Shaping a nanobody against a C-type cytochrome

The starting design is a nanobody that sits against a mostly helical patch of a C-type cytochrome from Pseudomonadota. Every structure and binding outcome here is computed, not measured.

Target sequence: MRLRLKITAAALLAGALLQATGSIASDPRSAEMLARTCAGCHGTDGVSSGIANPSIAGLNGEYLNKAMDEFAKDTRPSTIMGRIARGYSELEIKAIADYFAARPWVSSSASTKPALVEKGRGLHERSCATCHTDGGRGGPGATPRMAGQWPAYLYMQMRDMHDPGYLGPSPLLMRQLIQQLSDDDLHALAHYYASQK

Starting nanobody: EVQLAESGGGLVEPGGSLRLSCAASGRISKIYVMGWGRQAPGKQRELVATIDDKGNTEYVDSVKGRFTISRDNAKNTVYLQMNSLKPEDTAVYYCNALFTDPSSPLPLSWGQGTQVTVSS

Predicted structure:
Amino acid sequence: MRLRLKITAAALLAGALLQATGSIASDPRSAEMLARTCAGCHGTDGVSSGIANPSIAGLNGEYLNKAMDEFAKDTRPSTIMGRIARGYSELEIKAIADYFAARPWVSSSASTKPALVEKGRGLHERSCATCHTDGGRGGPGATPRMAGQWPAYLYMQMRDMHDPGYLGPSPLLMRQLIQQLSDDDLHALAHYYASQK
Amino acid sequence: EVQLAESGGGLVEPGGSLRLSCAASGRISKIYVMGWGRQAPGKQRELVATIDDKGNTEYVDSVKGRFTISRDNAKNTVYLQMNSLKPEDTAVYYCNALFTDPSSPLPLSWGQGTQVTVSS
Repeated sequence: MRLRLKITAAALLAGALLQATGSIASDPRSAEMLARTCAGCHGTDGVSSGIANPSIAGLNGEYLNKAMDEFAKDTRPSTIMGRIARGYSELEIKAIADYFAARPWVSSSASTKPALVEKGRGLHERSCATCHTDGGRGGPGATPRMAGQWPAYLYMQMRDMHDPGYLGPSPLLMRQLIQQLSDDDLHALAHYYASQK
Repeated sequence: EVQLAESGGGLVEPGGSLRLSCAASGRISKIYVMGWGRQAPGKQRELVATIDDKGNTEYVDSVKGRFTISRDNAKNTVYLQMNSLKPEDTAVYYCNALFTDPSSPLPLSWGQGTQVTVSS
């Protein structure tokens, strides 16, 4: 039945083409090949070894899809991800997001400072824990995991939101909270979440 | 100590309306944000609507055009007008506030919740 579609690829290929159009996009091999293009920055299977590049393996699939769409539409600021994301169709973005969401999470090897971790724990418990649950491992909807992520990445994301001129997507409550924190508070939160492996 | 007191929940038929209110009381220097979250059975709490001290609002997509948040700063009170209610809006609705508290920096407080049930 599905292979009826394998013959209907004629519209994809100049009359002699036999591969089904949309079926390739949902093929795990096709999703894997698309995802391999990300390894230069995000590491093999989305496990980053770079200080400022986030690990994406095992992140919430709804979050990954939303983030790529926001990069493609320039509604989320980026240095390069906007240009990269615009190179993929909506179906390809979905396939990439599903592929990485199915990878196991591997926490960063970053060292964290115990004093910052303890300060960050207090901030998290008072202000963040209801939405960023389980020490930042979970949360509702498209809430991304922060536990075990690179602290430099976490800090830079929060510093962007701390800027009153930040134009990227974030919940109004979260922006208002982050904008009231000191730079030392942002470092503390970054170390706390990075320590939550 | 700051207390958040929700009211206005209840049972309503699909297409109906409810108005929730939540008053913040106690020692408060400033409230930056007030808002509403909801938690359906077996689900995690989600933000529904948020309003800041300048009147900027934000809604979760599933309620846009149906729900309206408003705020009375003189009374430290937030309201949620819920129109065109659907069975999927059934949840406990929690008020929240981000404020300055002399004893704790930037607490995000939540109320006890009020039940909204939409059933055919």

Numbering is sequential along each chain, so residues named up to 120 are the nanobody's and higher ones are the target's. The nanobody gathers Val33, Leu47, Thr50, Leu98 and Leu108 around the target's Leu173. Its CDR2 loop covers target Pro171 and Leu172, CDR1 reaches Gln176 and Gln180, and CDR3 spans from there to Arg126 and Ser127. Framework residues meet target Thr130, Gly139 and Pro140.

1. Is the target predicted to be bound less tightly after Asp52Ser, Asn56Tyr, Glu58Ile and Pro105Leu? Yes, far less tightly, so the starting design remains the current lead. In CDR2, Asp52 normally hydrogen-bonds to target Gln176 and Glu58 to the backbone of Leu172, which Asn56 grazes. Pro105 in CDR3 rests on Arg126. Isoleucine cannot make a side-chain hydrogen bond and serine may be too short, but the variant has no reliable placement to confirm either idea.

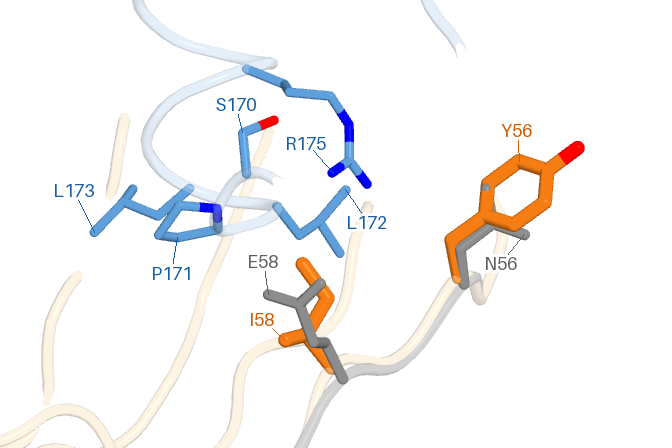
Glu58Ile and Asn56Tyr laid onto the earlier pose, with old side chains gray, new ones orange, and target Ser170, Pro171, Leu172, Leu173 and Arg175 blue. These views use one predicted model apiece and draw its polar contacts as dashes; the text goes by what most predictions agree on, which may be fewer bonds.

2. Does Tyr32Asn damage the modelled interface? No, it is predicted to benefit binding, and this variant becomes the current lead. In CDR1, a ring lying against target Gln180 gives way to a small amide that hardly reaches it. Elsewhere, nanobody Gln44 gains hydrogen bonds to Thr133 and the Gly139 backbone, and Leu106 meets Leu177, while Trp110 loses its bond to Thr130. The benefit may come from a resettling of the whole nanobody.

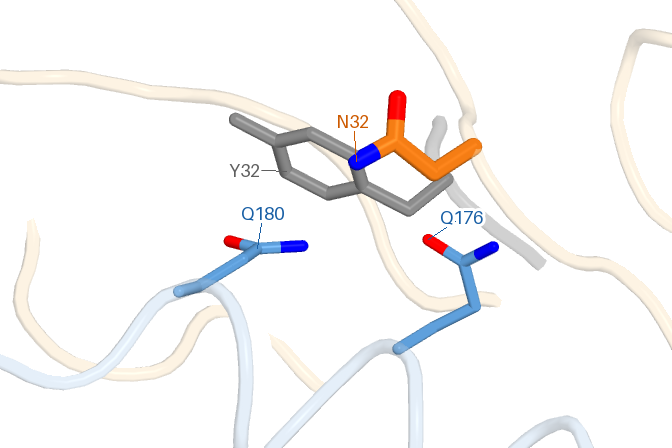
Tyr32Asn beside target Gln176 and Gln180.

3. Does the variant with Glu58Asp, Phe99Leu, Thr100Arg and Pro105Ile gain or lose predicted affinity? Neither; it is about level, and the current lead stays. The shorter Asp58 keeps the bond to target Leu172 but leaves Pro171. In CDR3, Ile105 loses a backbone hydrogen bond to Arg126, Leu99 gains one to Gln180, and Arg100 only skims Gln180, as threonine does. Nanobody Asn32 also bonds to Gln180, so gains and losses may cancel.

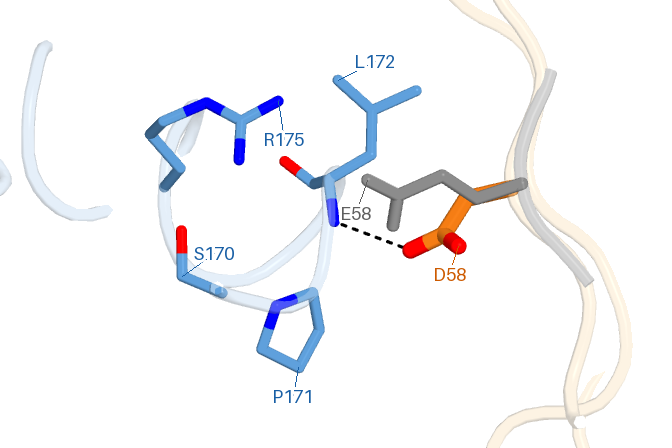
Glu58Asp with target Ser170, Pro171, Leu172 and Arg175.

4. Is Leu108Thr worth synthesizing if the goal is tighter binding? No, it is predicted to bind far worse and is dropped. Leu108 in CDR3 fits against target Ser127 and Leu173. The smaller, polar threonine trades that packing for a hydrogen bond to the Arg126 backbone, and nanobody Gln44, Thr50 and Glu58 lose contacts too. This lone swap suggests that hydrophobic bulk here helps seat the wider interface.

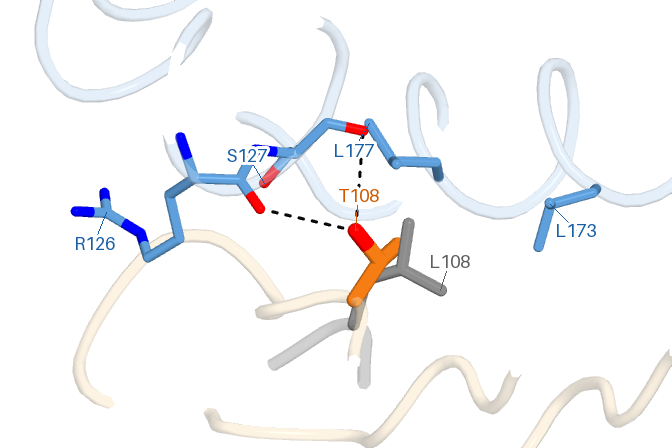
Leu108Thr among target Arg126, Ser127, Leu173 and Leu177.

5. Should we expect a looser hold after Asn32Ser, Val33Thr, Asn96Asp and Leu98Tyr? Yes, the predicted hold is much looser, and the current lead stands. Val33 in CDR1 and Leu98 in CDR3 ordinarily press against target Leu173 and Gln176, while both asparagines make only marginal contact. No dependable pose emerges for the variant. Added polarity and a bulky ring near Leu173 are plausible causes, though neither is isolated.

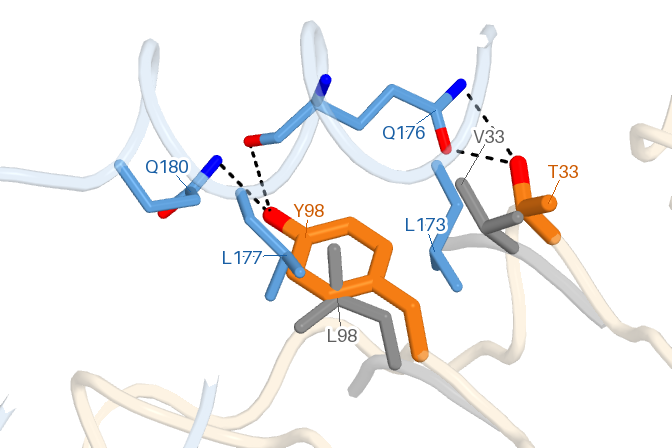
Leu98Tyr and Val33Thr with target Leu173, Gln176, Leu177 and Gln180.

6. Do Asn32Phe and Glu58Asp harm the computed interface? Yes, binding is expected to suffer, and the pair is set aside. Phe32 puts a ring back against target Gln180, which asparagine scarcely meets. Asp58 again holds Leu172 but falls short of Pro171. Either the lost reach or the removal of the helpful Asn32 could be responsible.

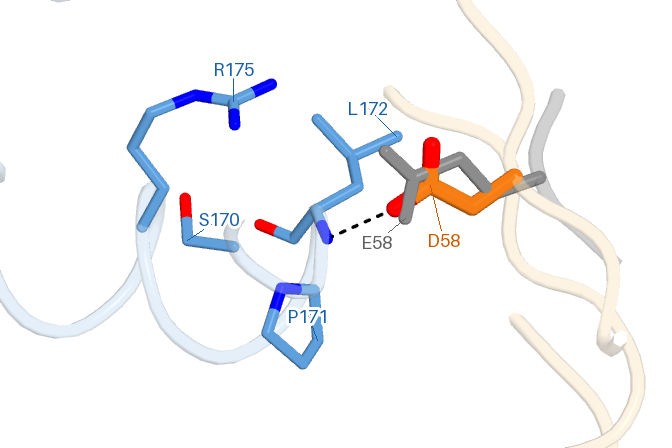
Glu58Asp near target Ser170, Pro171, Leu172 and Arg175.

7. Does predicted affinity rise or fall with Phe99Met and Pro105Gly? Neither; it is roughly conserved, and the current lead is unchanged. Met99 brushes target Gln180 as lightly as phenylalanine does, and Gly105 keeps proline's backbone hydrogen bond to Arg126. A bond made by the main chain needs no particular side chain, which may explain the tolerance.

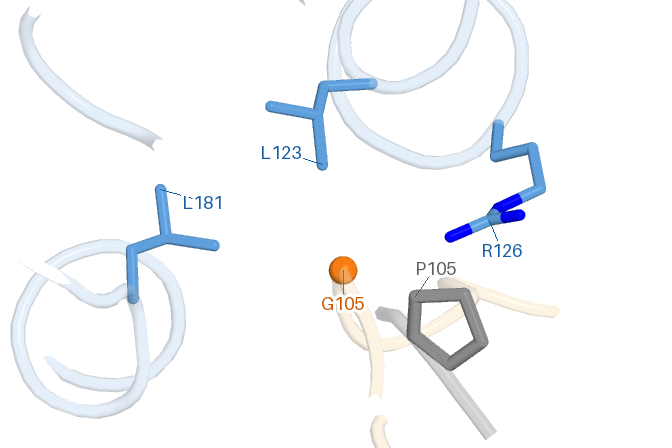
Pro105Gly with target Leu123, Arg126 and Leu181.

8. Is a variant with Asn32Phe, Asp52Asn, Thr100Arg and Pro107Leu worth making for tighter binding? Yes, it is predicted to bind better, and all four swaps enter the current lead. Three glancing contacts firm up: Phe32 lies against target Gln180, the long Arg100 hydrogen-bonds to that residue's backbone, and Leu107 in CDR3 leans on Arg126 where proline grazes Gln180. Asn52 eases away from Leu172. Nanobody Leu108 and Trp110 regain hydrogen bonds to Arg126 and Thr130, while Gln44 loses its own. Better CDR3 seating is a likely reason, but the credit belongs to the set.

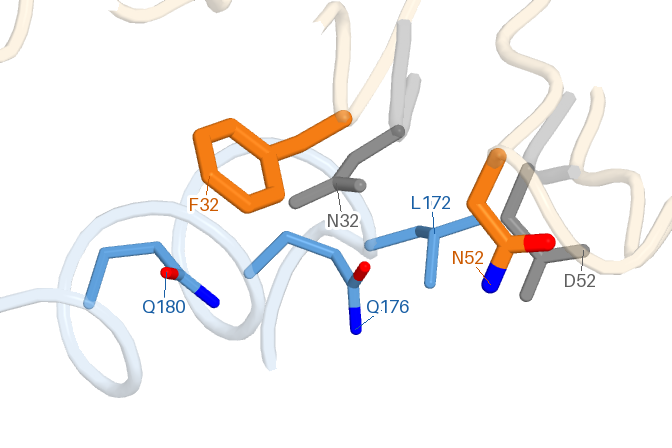
Asn32Phe and Asp52Asn beside target Leu172, Gln176 and Gln180.

9. Will the modelled grip weaken after Leu98Val and Leu107Gln? Yes, it weakens, and neither swap is kept. Leu98 spans target Leu173, Gln176 and Leu177, whereas the shorter valine reaches only Leu177. Polar Gln107 gives up leucine's packing against Arg126. Nanobody Leu108 picks up Leu177, but framework contacts with Gly139 and Thr130 are lost. Both swaps remove nonpolar contact, so both may contribute.

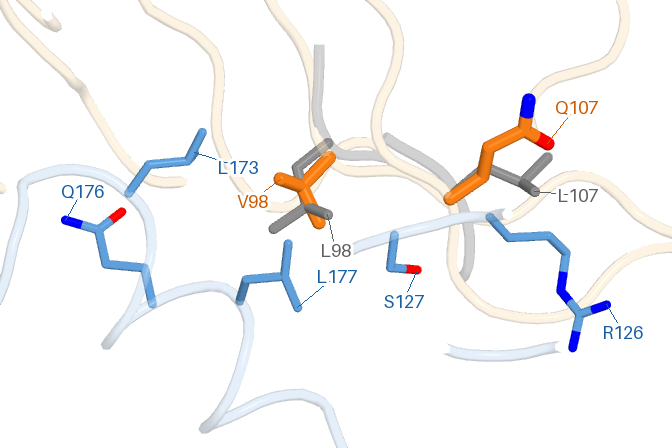
Leu98Val and Leu107Gln with target Arg126, Ser127, Leu173, Gln176 and Leu177.

10. Would Leu98Val and Leu108Ile damage the interface? Yes, predicted binding suffers severely, and the current lead stays. Both leucines normally touch target Leu173, and Leu108 also pairs backbone to backbone with Arg126. The variant cannot be placed with any certainty. Valine and isoleucine are still hydrophobic but branch closer to the main chain, which suggests that shape matters as well as greasiness.

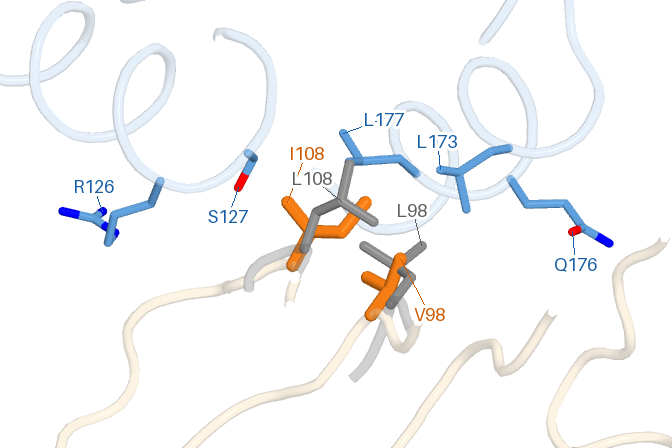
Leu108Ile and Leu98Val among target Arg126, Ser127, Leu173, Gln176 and Leu177.

11. Is computed affinity gained or lost with Phe32Leu, Val33Ile, Glu58Pro and Asn96Gln? A great deal is lost, and the variant is discarded. In the current lead, Phe32 meets target Gln180, Val33 and Asn96 lie by Leu173, and Glu58 bonds to the Leu172 backbone. Proline cannot supply that bond, and larger residues at 33 and 96 could crowd Leu173. Without a trustworthy pose, these remain guesses.

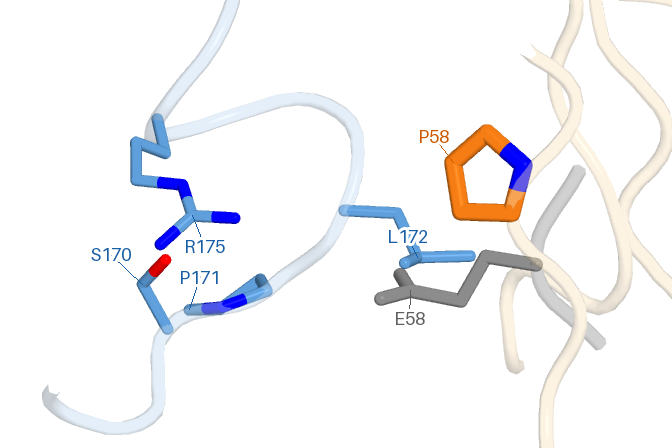
Glu58Pro beside target Ser170, Pro171, Leu172 and Arg175.

12. Do Phe32Ile, Val33Ala, Thr50Trp and Leu107Lys merit synthesis for a tighter binder? No, binding is expected to be far worse, so none is carried forward. Ile32 and Lys107 preserve the contacts with target Gln180 and Arg126, but little Ala33 lets go of Leu173 and Gln176. In CDR2, Trp50 adds Gln176 to threonine's contacts with Leu172 and Leu173. The large ring may be a poor substitute for valine's close fit.

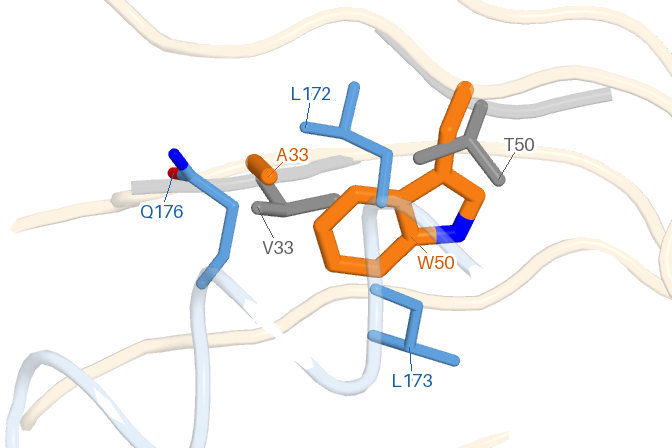
Thr50Trp and Val33Ala with target Leu172, Leu173 and Gln176.

13. Is the target expected to be held less tightly after Phe32Asn, Asn52Asp, Glu58Asp and Ser104Gly? Yes, less tightly, and the current lead remains. Asn32 withdraws from target Gln180 and Asp58 from Pro171, while CDR3 position 104 makes no lasting contact either way. Asp52 gains packing with Leu172 and a hydrogen bond to Gln176, and nanobody Gln44 bonds to Thr133 and Gly139 again. The extra hydrogen bonds apparently fail to repay the lost packing in this combination.

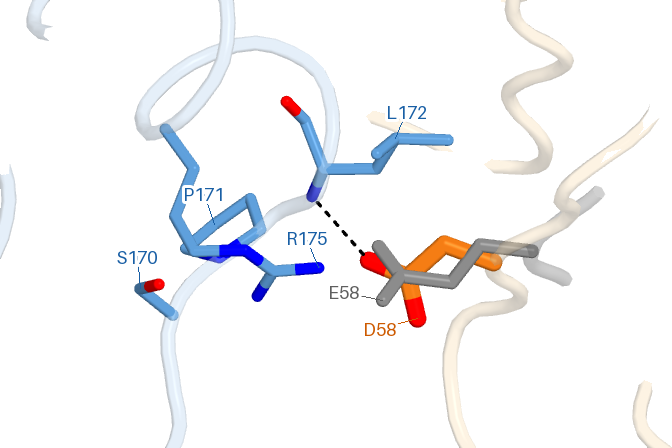
Glu58Asp alongside target Ser170, Pro171, Leu172 and Arg175.

14. Do Leu98Ser and Leu106Trp hurt the modelled interface? Yes, predicted binding drops sharply, and both are rejected. These CDR3 leucines share target Leu177, with Leu98 also covering Leu173 and Gln176, and Leu106 touching Gln180 and bonding through its backbone to Ser127. The variant finds no convincing position. Serine probably leaves a gap and tryptophan may overfill its space, but their effects cannot be separated.

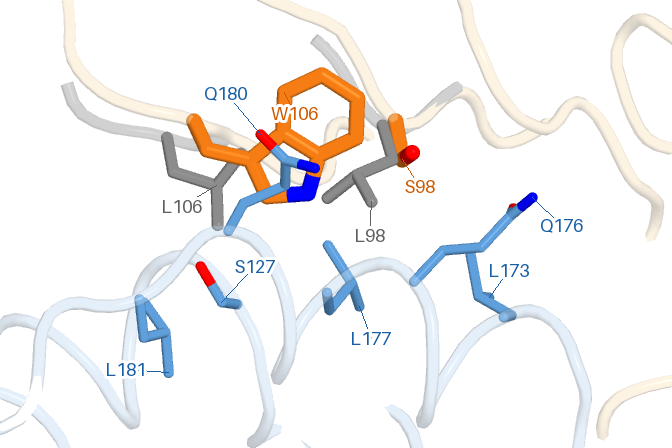
Leu106Trp and Leu98Ser with target Ser127, Leu173, Gln176, Leu177, Gln180 and Leu181.

15. Does the variant with Phe99Leu and Pro105Val gain or lose predicted affinity? It gains, and becomes the current lead. Val105 settles against target Arg126, which proline only brushes, while position 99 has no sustained target contact before or after. The nonpolar stem of arginine is a reasonable partner for valine, although an indirect effect of Leu99 on the loop is also possible.

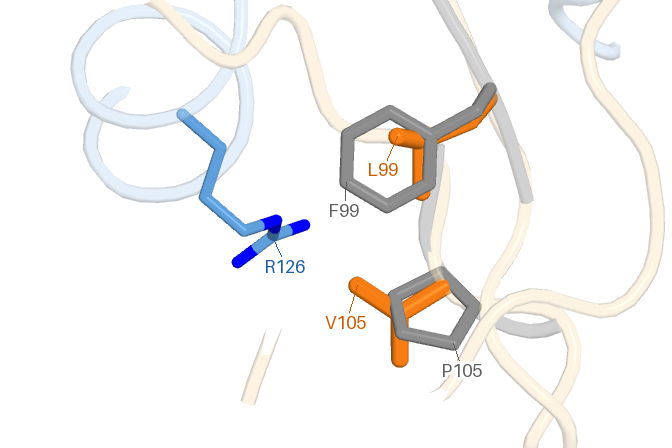
Pro105Val and Phe99Leu with target Arg126.

16. Are Arg100Leu and Leu106Trp worth making to tighten binding? No, the pair is predicted to bind far worse and is not kept. Leu100 forfeits arginine's hydrogen bond to the target's Gln180 backbone. Trp106 retains Leu177, Gln180 and Leu181 and adds Ser127, and nanobody Leu108 gains Leu177. However, Val105, Leu107 and Leu108 all lose their holds on Arg126, so the bulky ring or the missing anchor may displace the loop.

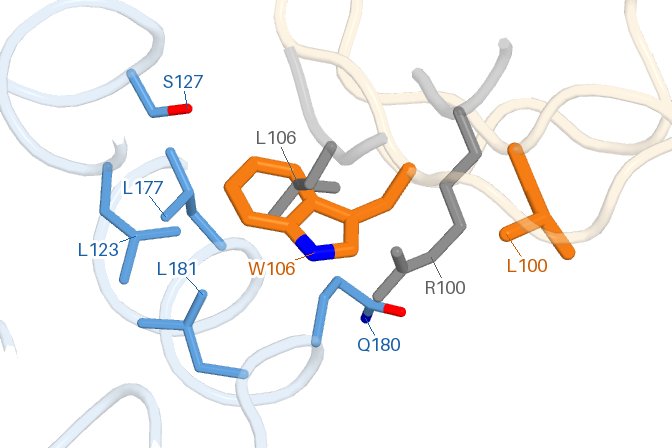
Leu106Trp and Arg100Leu among target Leu123, Ser127, Leu177, Gln180 and Leu181.

The best design overall is variant 15, which differs from the start by Tyr32Phe, Asp52Asn, Phe99Leu, Thr100Arg, Pro105Val and Pro107Leu. It is predicted to bind far better than the starting design, with a confidently modelled interface.

Final nanobody: EVQLAESGGGLVEPGGSLRLSCAASGRISKIFVMGWGRQAPGKQRELVATINDKGNTEYVDSVKGRFTISRDNAKNTVYLQMNSLKPEDTAVYYCNALLRDPSSVLLLSWGQGTQVTVSS

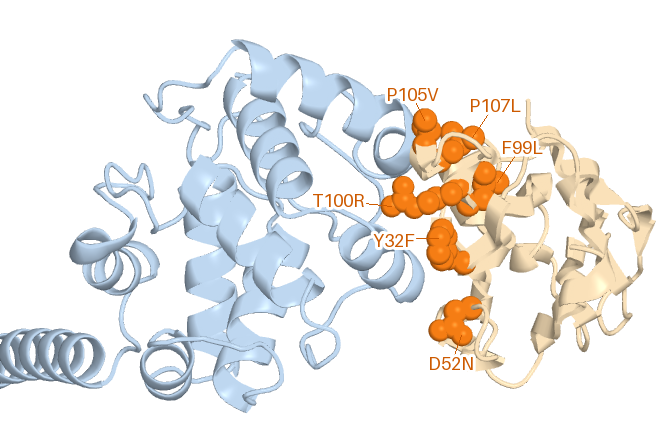
The whole final complex, with the target pale blue, the nanobody pale orange and side chains that differ from the start as orange spheres.

What does this target want from a binder? The predictions favor a closely fitted, largely hydrophobic core over its Leu172, Leu173 and Leu177, built from nanobody Val33, Leu47, Thr50 and leucines at 98, 106 and 108. The evidence is cleanest for Leu108, the only one of these changed alone.

Around that core, they favor aliphatic side chains at 105 and 107 against target Arg126, arginine at 100 to reach the Gln180 backbone, and glutamate at 58 to span Pro171 and Leu172. Nanobody Asn52 and Trp110 add hydrogen bonds to Gln176 and Thr130. Position 32 seems to depend on its company: asparagine beats tyrosine alone, yet the best design carries phenylalanine.

The predictions discourage shrinking, enlarging, rebranching or adding polarity to the core, since every variant that alters it fares worse. They also warn against accepting a new hydrogen bond or a larger ring at the cost of existing packing.